Designing a nanobody against a fungal acylphosphatase

The starting design is a 114-residue nanobody, modelled against one flank of an acylphosphatase from Teratosphaeriaceae. Nothing here is measured in a laboratory: the structures are predictions, and every outcome is a computed judgement of the interface.

Target: MSKRITYKVEGDVQGVNYRSFAVQKANGLNITGWAKNESDGTVGGEAQGDASSIDKFVEHLRMGPSAAKVSKVDHSDIETKNSDNGFER

Starting nanobody: DVQLQESGGGLVQAGGSLRLSCAASGSISSNAFMGWWRQAPGKEREFVARIYGDRSTTLADSVKGRFTISIDSAENTLALQMNRLKPEDTAVYYCFAYDDDVYWGQGTQVTVSS

Predicted starting complex, target first:
Amino acid sequence: MSKRITYKVEGDVQGVNYRSFAVQKANGLNITGWAKNESDGTVGGEAQGDASSIDKFVEHLRMGPSAAKVSKVDHSDIETKNSDNGFER
Amino acid sequence: DVQLQESGGGLVQAGGSLRLSCAASGSISSNAFMGWWRQAPGKEREFVARIYGDRSTTLADSVKGRFTISIDSAENTLALQMNRLKPEDTAVYYCFAYDDDVYWGQGTQVTVSS
Repeated sequence: MSKRITYKVEGDVQGVNYRSFAVQKANGLNITGWAKNESDGTVGGEAQGDASSIDKFVEHLRMGPSAAKVSKVDHSDIETKNSDNGFER
Repeated sequence: DVQLQESGGGLVQAGGSLRLSCAASGSISSNAFMGWWRQAPGKEREFVARIYGDRSTTLADSVKGRFTISIDSAENTLALQMNRLKPEDTAVYYCFAYDDDVYWGQGTQVTVSS
């Protein structure tokens, strides 16, 4: 069953290719959504796919690309959407 | 596949020390990194420390100066030396390895009494 989340990645996560990392992992897991740098220094977004793929995606978000220093990942379920254009950054 | 087994948790008084170990089995590439996350009751899992293939390290600000992460090549184990422990360090500590996928240990409980 499809599941959609909103997520927030805390840490030293901007300027480290985090959004490109998120796109790469989402594409490999057939996940749609988006990732965006936030003004508070976090990376936020939405992700939709099957439940097991979303769980794996959250695990990748906790790790991040090698230059990132991820300290915390928060996420919550939200209503699914039918109109995503893949996974955008 | 990588399998991880933690040990060394327990009960310790504030100000004390513990050393956690994580034995890794299976193949781990030179580009992989390993480390520790922890989870206190009612909280999200939070980063503690990681060590990269080149042996450089990153520690969370809350543990910097008190914790040290290392790899014991003779034992092929990851270690976390925890000094000057505080009650807020109480958590389940999870070893991880990231080698294309994330692998987690089962967790080991650390309890710091005041």

Residues are numbered sequentially along each chain, without an antibody numbering scheme. The nanobody covers a target helix bearing Glu59, His60, Arg62 and Met63, a loop from Gly64 to Ala68, and a strand from Lys69 to Asp74. The binder's Phe33, Trp37, Phe96, Tyr98, Val102 and Trp104 surround the target's Met63. Tyr98 also hydrogen-bonds to the target's His60, and Trp104 to its Glu59, while the binder's Phe47 pairs backbone to backbone with Ser71 on the target strand.

Each variant is compared with the parent, the best design up to that point. Mutations are always in the binder.

1. What happens with Y52F in CDR2, together with Y98H and V102T in CDR3? The variant is predicted to be severely damaging. In the parent, Tyr52 grazes the target loop, while Tyr98 and Val102 lie against the helix. The variant has no reliable placement. A smaller ring and a polar threonine may cover the target's Met63 less well, but the mutations cannot be judged separately.

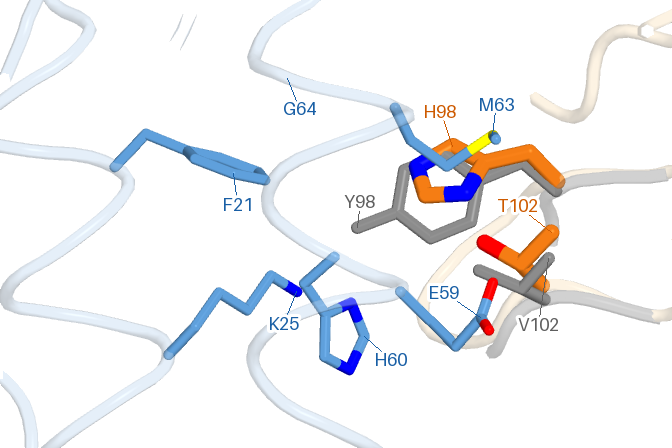
Y98H and V102T are overlaid on the parent's pose near the target's Glu59, His60 and Met63, with old side chains gray, new ones orange and target residues blue. In every panel, a dashed line is a polar contact in that particular model; the discussion ignores those that don't recur across predictions.

2. How does D101G in CDR3 fare? It underperforms in silico. Asp101 only brushes the target's His60, yet with glycine the model cannot settle on a complex. So faint a contact does not explain the result; glycine may make CDR3 too flexible.

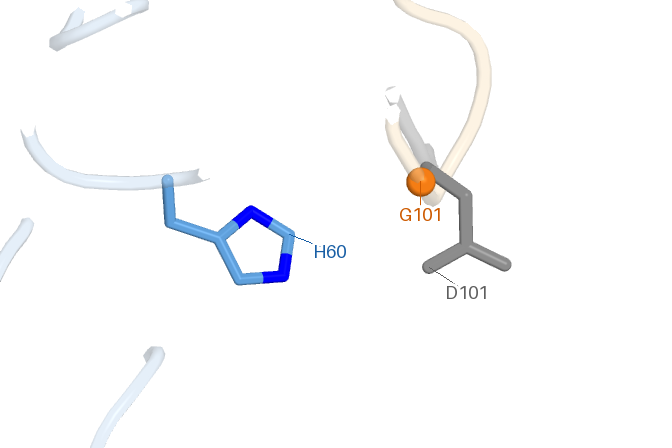
D101G is shown beside the target's His60.

3. What about F33Y, R50V and Y98M, one in each CDR? Together they are predicted to weaken binding greatly. The parent's Phe33 rests on the target's Met63, Arg50 hydrogen-bonds to the backbone of Met63 and Val70, and Tyr98 bonds to His60. Neither valine nor methionine can reproduce those bonds, which may be why no dependable pose emerges.

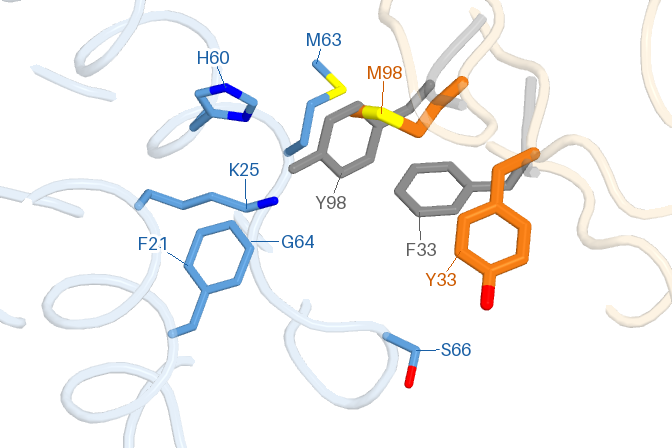
Y98M and F33Y are overlaid on the parent's pose near the target's His60, Met63 and Gly64.

4. What does Y98L do by itself? It is predicted to be highly damaging. Tyrosine lays its ring against the target's His60 and Met63 and hydrogen-bonds to the histidine, whereas the leucine variant cannot be placed with confidence. Hydrophobicity alone appears insufficient here.

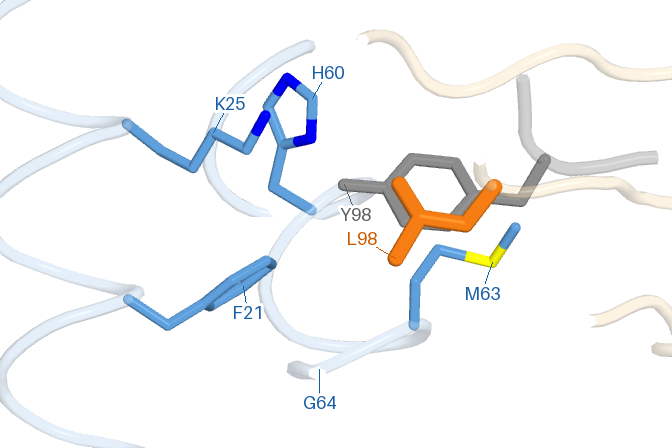
Y98L is shown near the target's Phe21, His60 and Met63.

5. Does V102P, further along CDR3, help or hurt? It is predicted to weaken binding. Val102 nestles against the target's Glu59 and Met63, and with proline the pose becomes uncertain. Proline is also nonpolar, but it restricts the backbone and lacks an amide hydrogen, so it may distort the loop.

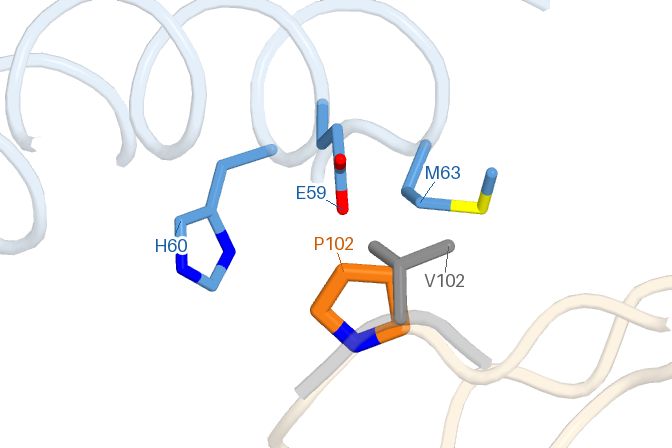
V102P is shown beside the target's Glu59, His60 and Met63.

6. How do T58S in CDR2 and F96L and V102G in CDR3 act together? The variant underperforms badly in silico. Thr58 leans on the target's Lys69, and Phe96 and Val102 help enclose its Met63. Every replacement is smaller, and no convincing complex remains. Lost packing is a plausible cause, though no single mutation can be blamed.

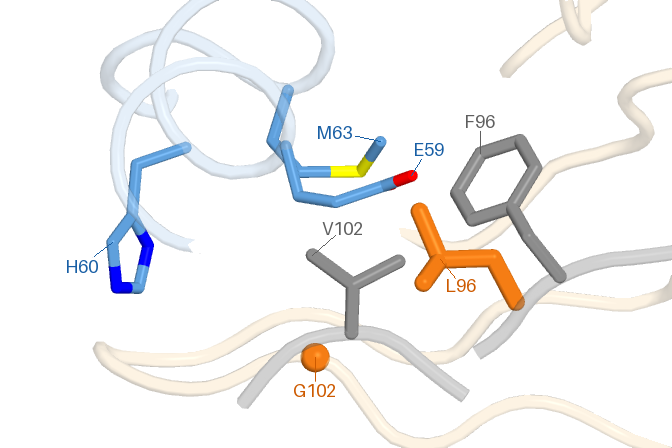
V102G and F96L are shown near the target's Glu59, His60 and Met63.

7. And Y98R alone? The predicted damage is large. Tyrosine's contacts with the target's His60 and Met63 give way to an unresolved pose. Arginine is long and can donate hydrogen bonds, so its failure, alongside leucine's, suggests that the site prefers tyrosine's particular pairing of ring and hydroxyl.

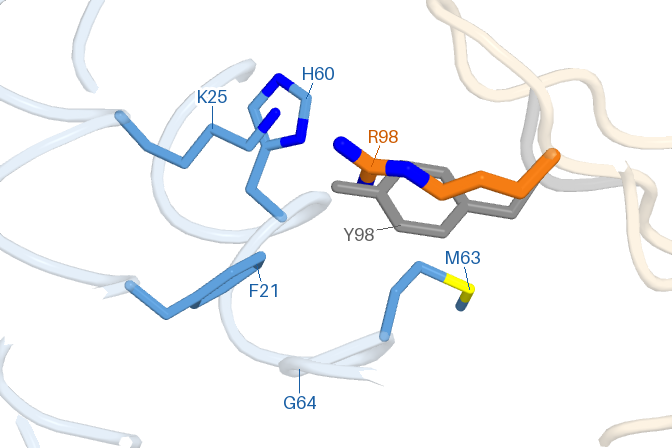
Y98R is overlaid on the parent's pose near the target's Lys25, His60 and Met63.

8. What comes of T58K in CDR2? It is predicted to strengthen binding. Threonine merely rests against the target's Lys69; lysine keeps that contact and hydrogen-bonds to the backbone of Ser66, Ala67 and Ala68. Its long chain probably brings the amino group within reach of the loop's carbonyl oxygens. The target's Lys69 also gains packing from the binder's Phe47, a backbone hydrogen bond from Leu59 and a salt bridge from Asp61. This variant becomes the parent.

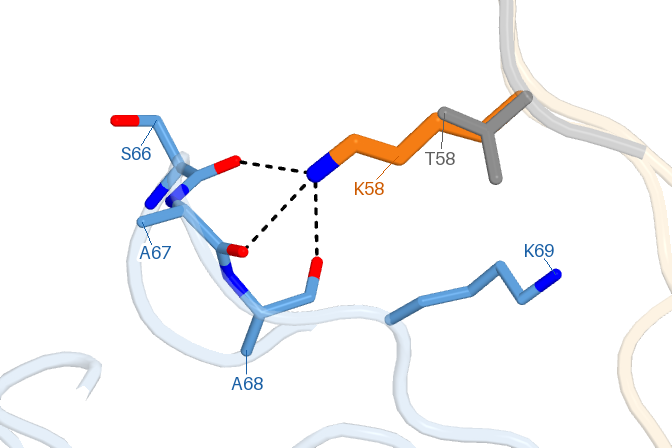
T58K is shown beside the target's Ser66, Ala67, Ala68 and Lys69.

9. What follows from adding R50W and L59M in CDR2 and Y98F in CDR3? The combination is predicted to weaken binding sharply. In the parent, Arg50 bonds to the backbone of the target's Met63, Leu59 to Lys69, and Tyr98 to His60. The variant finds no trustworthy pose. Losing the tyrosine hydroxyl could matter, but so could forcing in a bulky tryptophan.

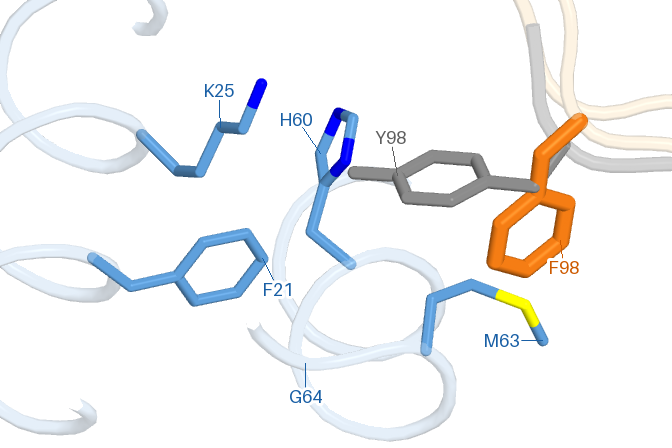
Y98F is overlaid on the parent's pose near the target's Phe21, His60 and Met63.

10. What is the effect of F33R in CDR1? The mutation is predicted to be advantageous. Arginine still lies against the target's Met63, as phenylalanine does, and adds hydrogen bonds to the backbone of Met63 and Gly64. Carbonyls exposed at the end of a helix are natural partners for a positive group, which may explain the gain. The binder's Arg50 now bonds to the backbone of the target's Ser66 and Ala68, while Lys58 lets go of Ala68 and Glu44 loses contact with the target's Lys72. The new parent carries both T58K and F33R.

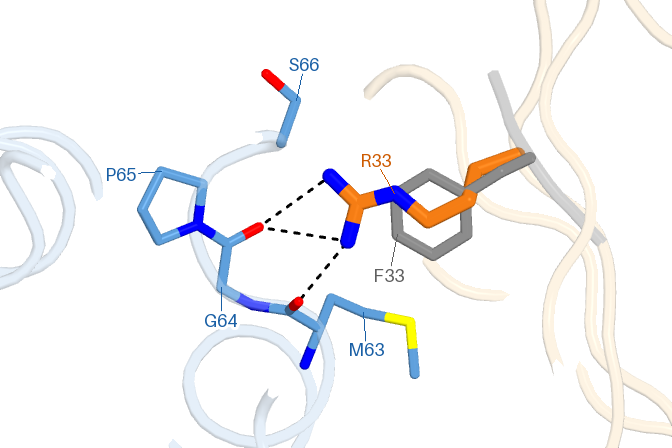
F33R is shown beside the target's Met63, Gly64, Pro65 and Ser66.

11. How does the same position respond to R33I? The variant falls far below the parent in silico. Isoleucine cannot make arginine's bonds to the target's Met63 and Gly64, and the model no longer places the nanobody reliably. Phenylalanine lacks those bonds too, yet supports a pose, so isoleucine's short, branched shape may also fit poorly.

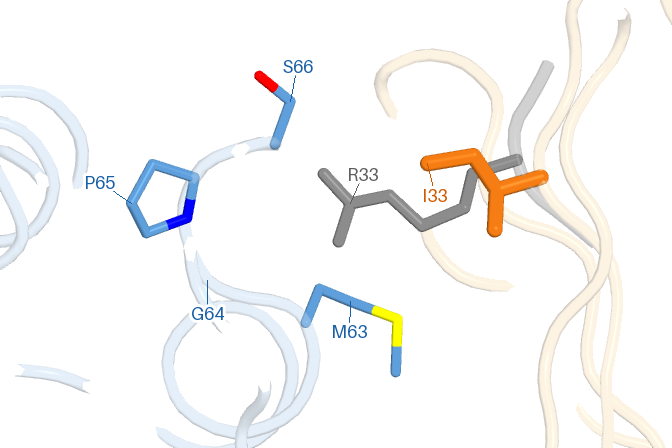
R33I is shown near the target's Met63, Gly64 and Ser66.

12. What does L59V in CDR2 change? It is predicted to be tolerated, with no real gain or loss. Valine keeps leucine's hydrogen bond to the target's Lys69. That bond uses the binder's backbone, which probably makes the side chain less important. The parent keeps leucine.

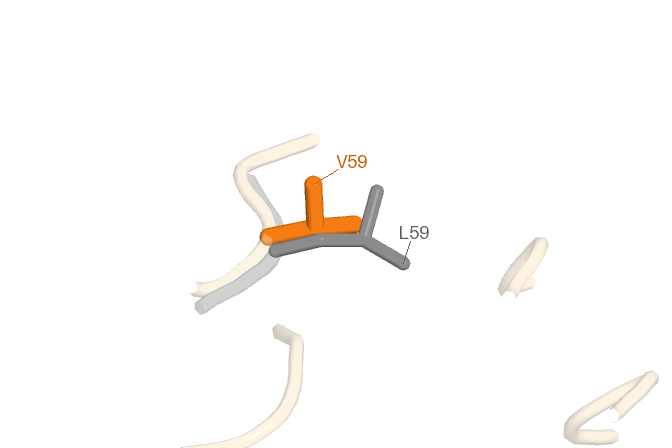
L59V is shown with no target residue close enough to be drawn.

13. What about R33K in CDR1 with R50H and Y52R in CDR2? This set is predicted to be very damaging. Lys33 keeps the bond to the target's Met63 backbone but loses the Gly64 bond and the packing. His50 makes no lasting contact where arginine reaches Ser66 and Ala68. Arg52 bonds to Ser66 as the parent's tyrosine does, but no longer lies against it, and the binder's Phe47 slips off the target's Lys69. The grip on the loop seems to loosen in several places at once.

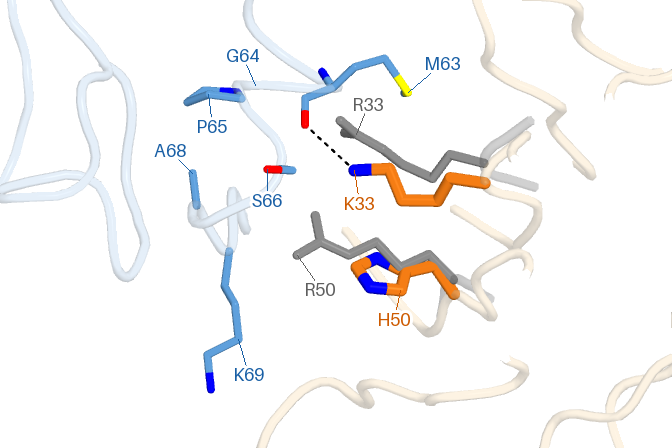
R33K and R50H are shown near the target's Met63, Gly64, Ser66 and Ala68.

14. How do R33H, T57I and Y98L, spread across the CDRs, fare together? They underperform by a wide margin in silico. Thr57 has no regular partner, but Arg33 and Tyr98 both hold the end of the target helix, and the variant's placement is unreliable. Y98L is damaging alone in an earlier parent and could suffice here, so little is learned about the other mutations.

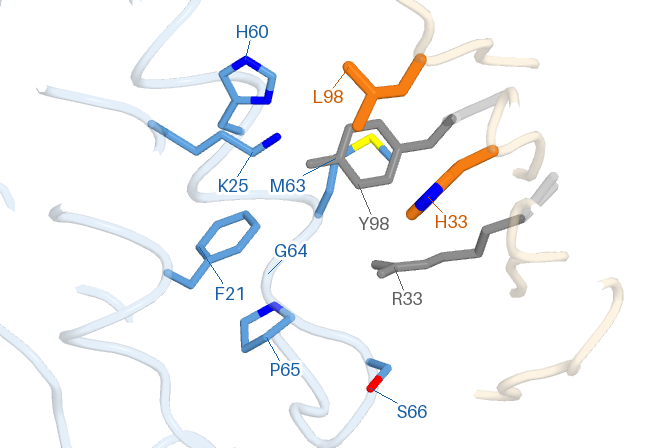
Y98L and R33H are shown near the target's His60, Met63 and Gly64.

15. What results from R50M and L59F in CDR2 with D100S in CDR3? The variant outperforms the parent in silico. Met50 gives up arginine's bonds to the target's Ser66 and Ala68 and only skims Ala68, while the binder's Lys58 regains its bond to that residue's backbone. Phe59 retains the backbone bond to the target's Lys69, and Ser100 brushes His60 as aspartate does. Removing a positive charge near Arg33 and Lys58 may ease competition for the loop, but no mutation is isolated. All three pass into the parent.

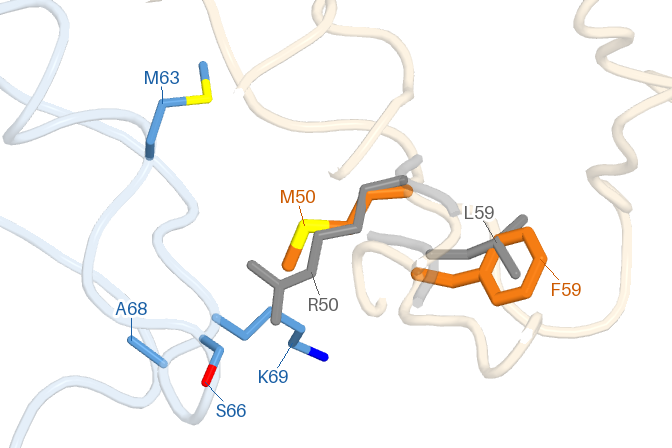
R50M and L59F are shown near the target's Met63, Ser66, Ala68 and Lys69.

16. Where does Y52H in CDR2 leave the design? It is predicted to be tolerated, about level with the parent. Histidine preserves tyrosine's hydrogen bond to the backbone of the target's Ser66, though the packing there goes, as does the bond from the binder's Lys58 to the target's Ala67. The retained bond may be what counts most at position 52. The parent keeps tyrosine.

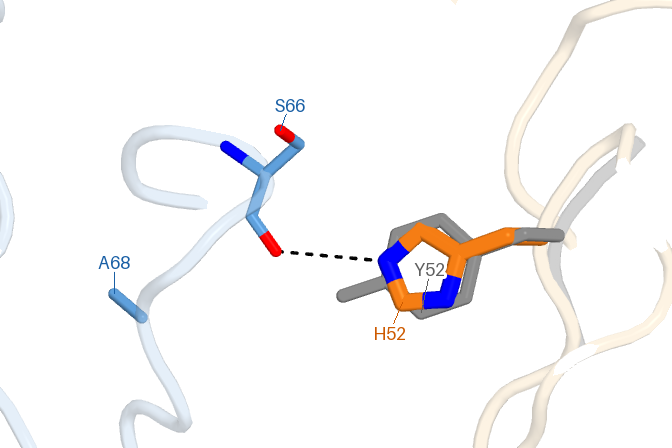
Y52H is shown beside the target's Ser66 and Ala68.

The best design overall is variant 15, carrying F33R, R50M, T58K, L59F and D100S. Its interface is modelled with confidence, and it far outperforms the starting design in silico.

Final nanobody: DVQLQESGGGLVQAGGSLRLSCAASGSISSNARMGWWRQAPGKEREFVAMIYGDRSTKFADSVKGRFTISIDSAENTLALQMNRLKPEDTAVYYCFAYDSDVYWGQGTQVTVSS

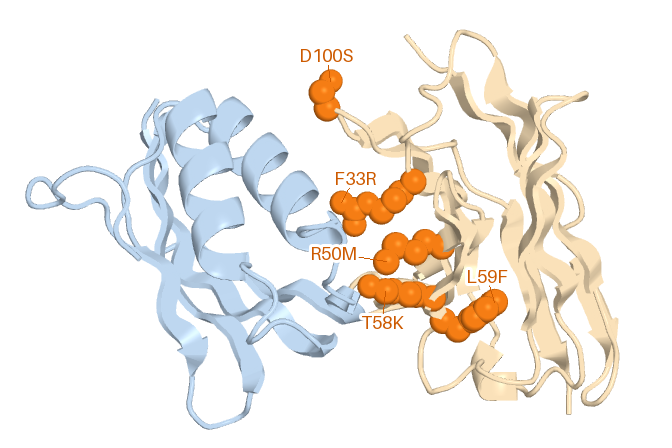
The whole final complex is shown with the target pale blue, the binder pale orange and the side chains that differ from the start as orange spheres.

What, then, does this target want? At its helix, the predictions favor aromatic and nonpolar side chains around Met63, supplied by the binder's Phe96, Tyr98, Val102 and Trp104, with Tyr98 bonding to the target's His60 and Trp104 to its Glu59. Every variant that replaces Tyr98 does much worse.

Along the target's backbone from Met63 to Ala68, they favor long, positively charged hydrogen-bond donors: arginine at binder position 33 and lysine at 58. Position 52 accepts tyrosine or histidine, each bonding to the target's Ser66, and position 50 can do without its charge, at least alongside L59F and D100S.

At the target strand, the favored design keeps backbone bonds from binder positions 47 and 59, packing from Trp37 and Phe47, and the salt bridge from Asp61 to the target's Lys69. Leucine, valine and phenylalanine all fit at binder position 59. The predictions argue against replacing Tyr98, putting isoleucine at 33, or introducing glycine at 101 or proline at 102.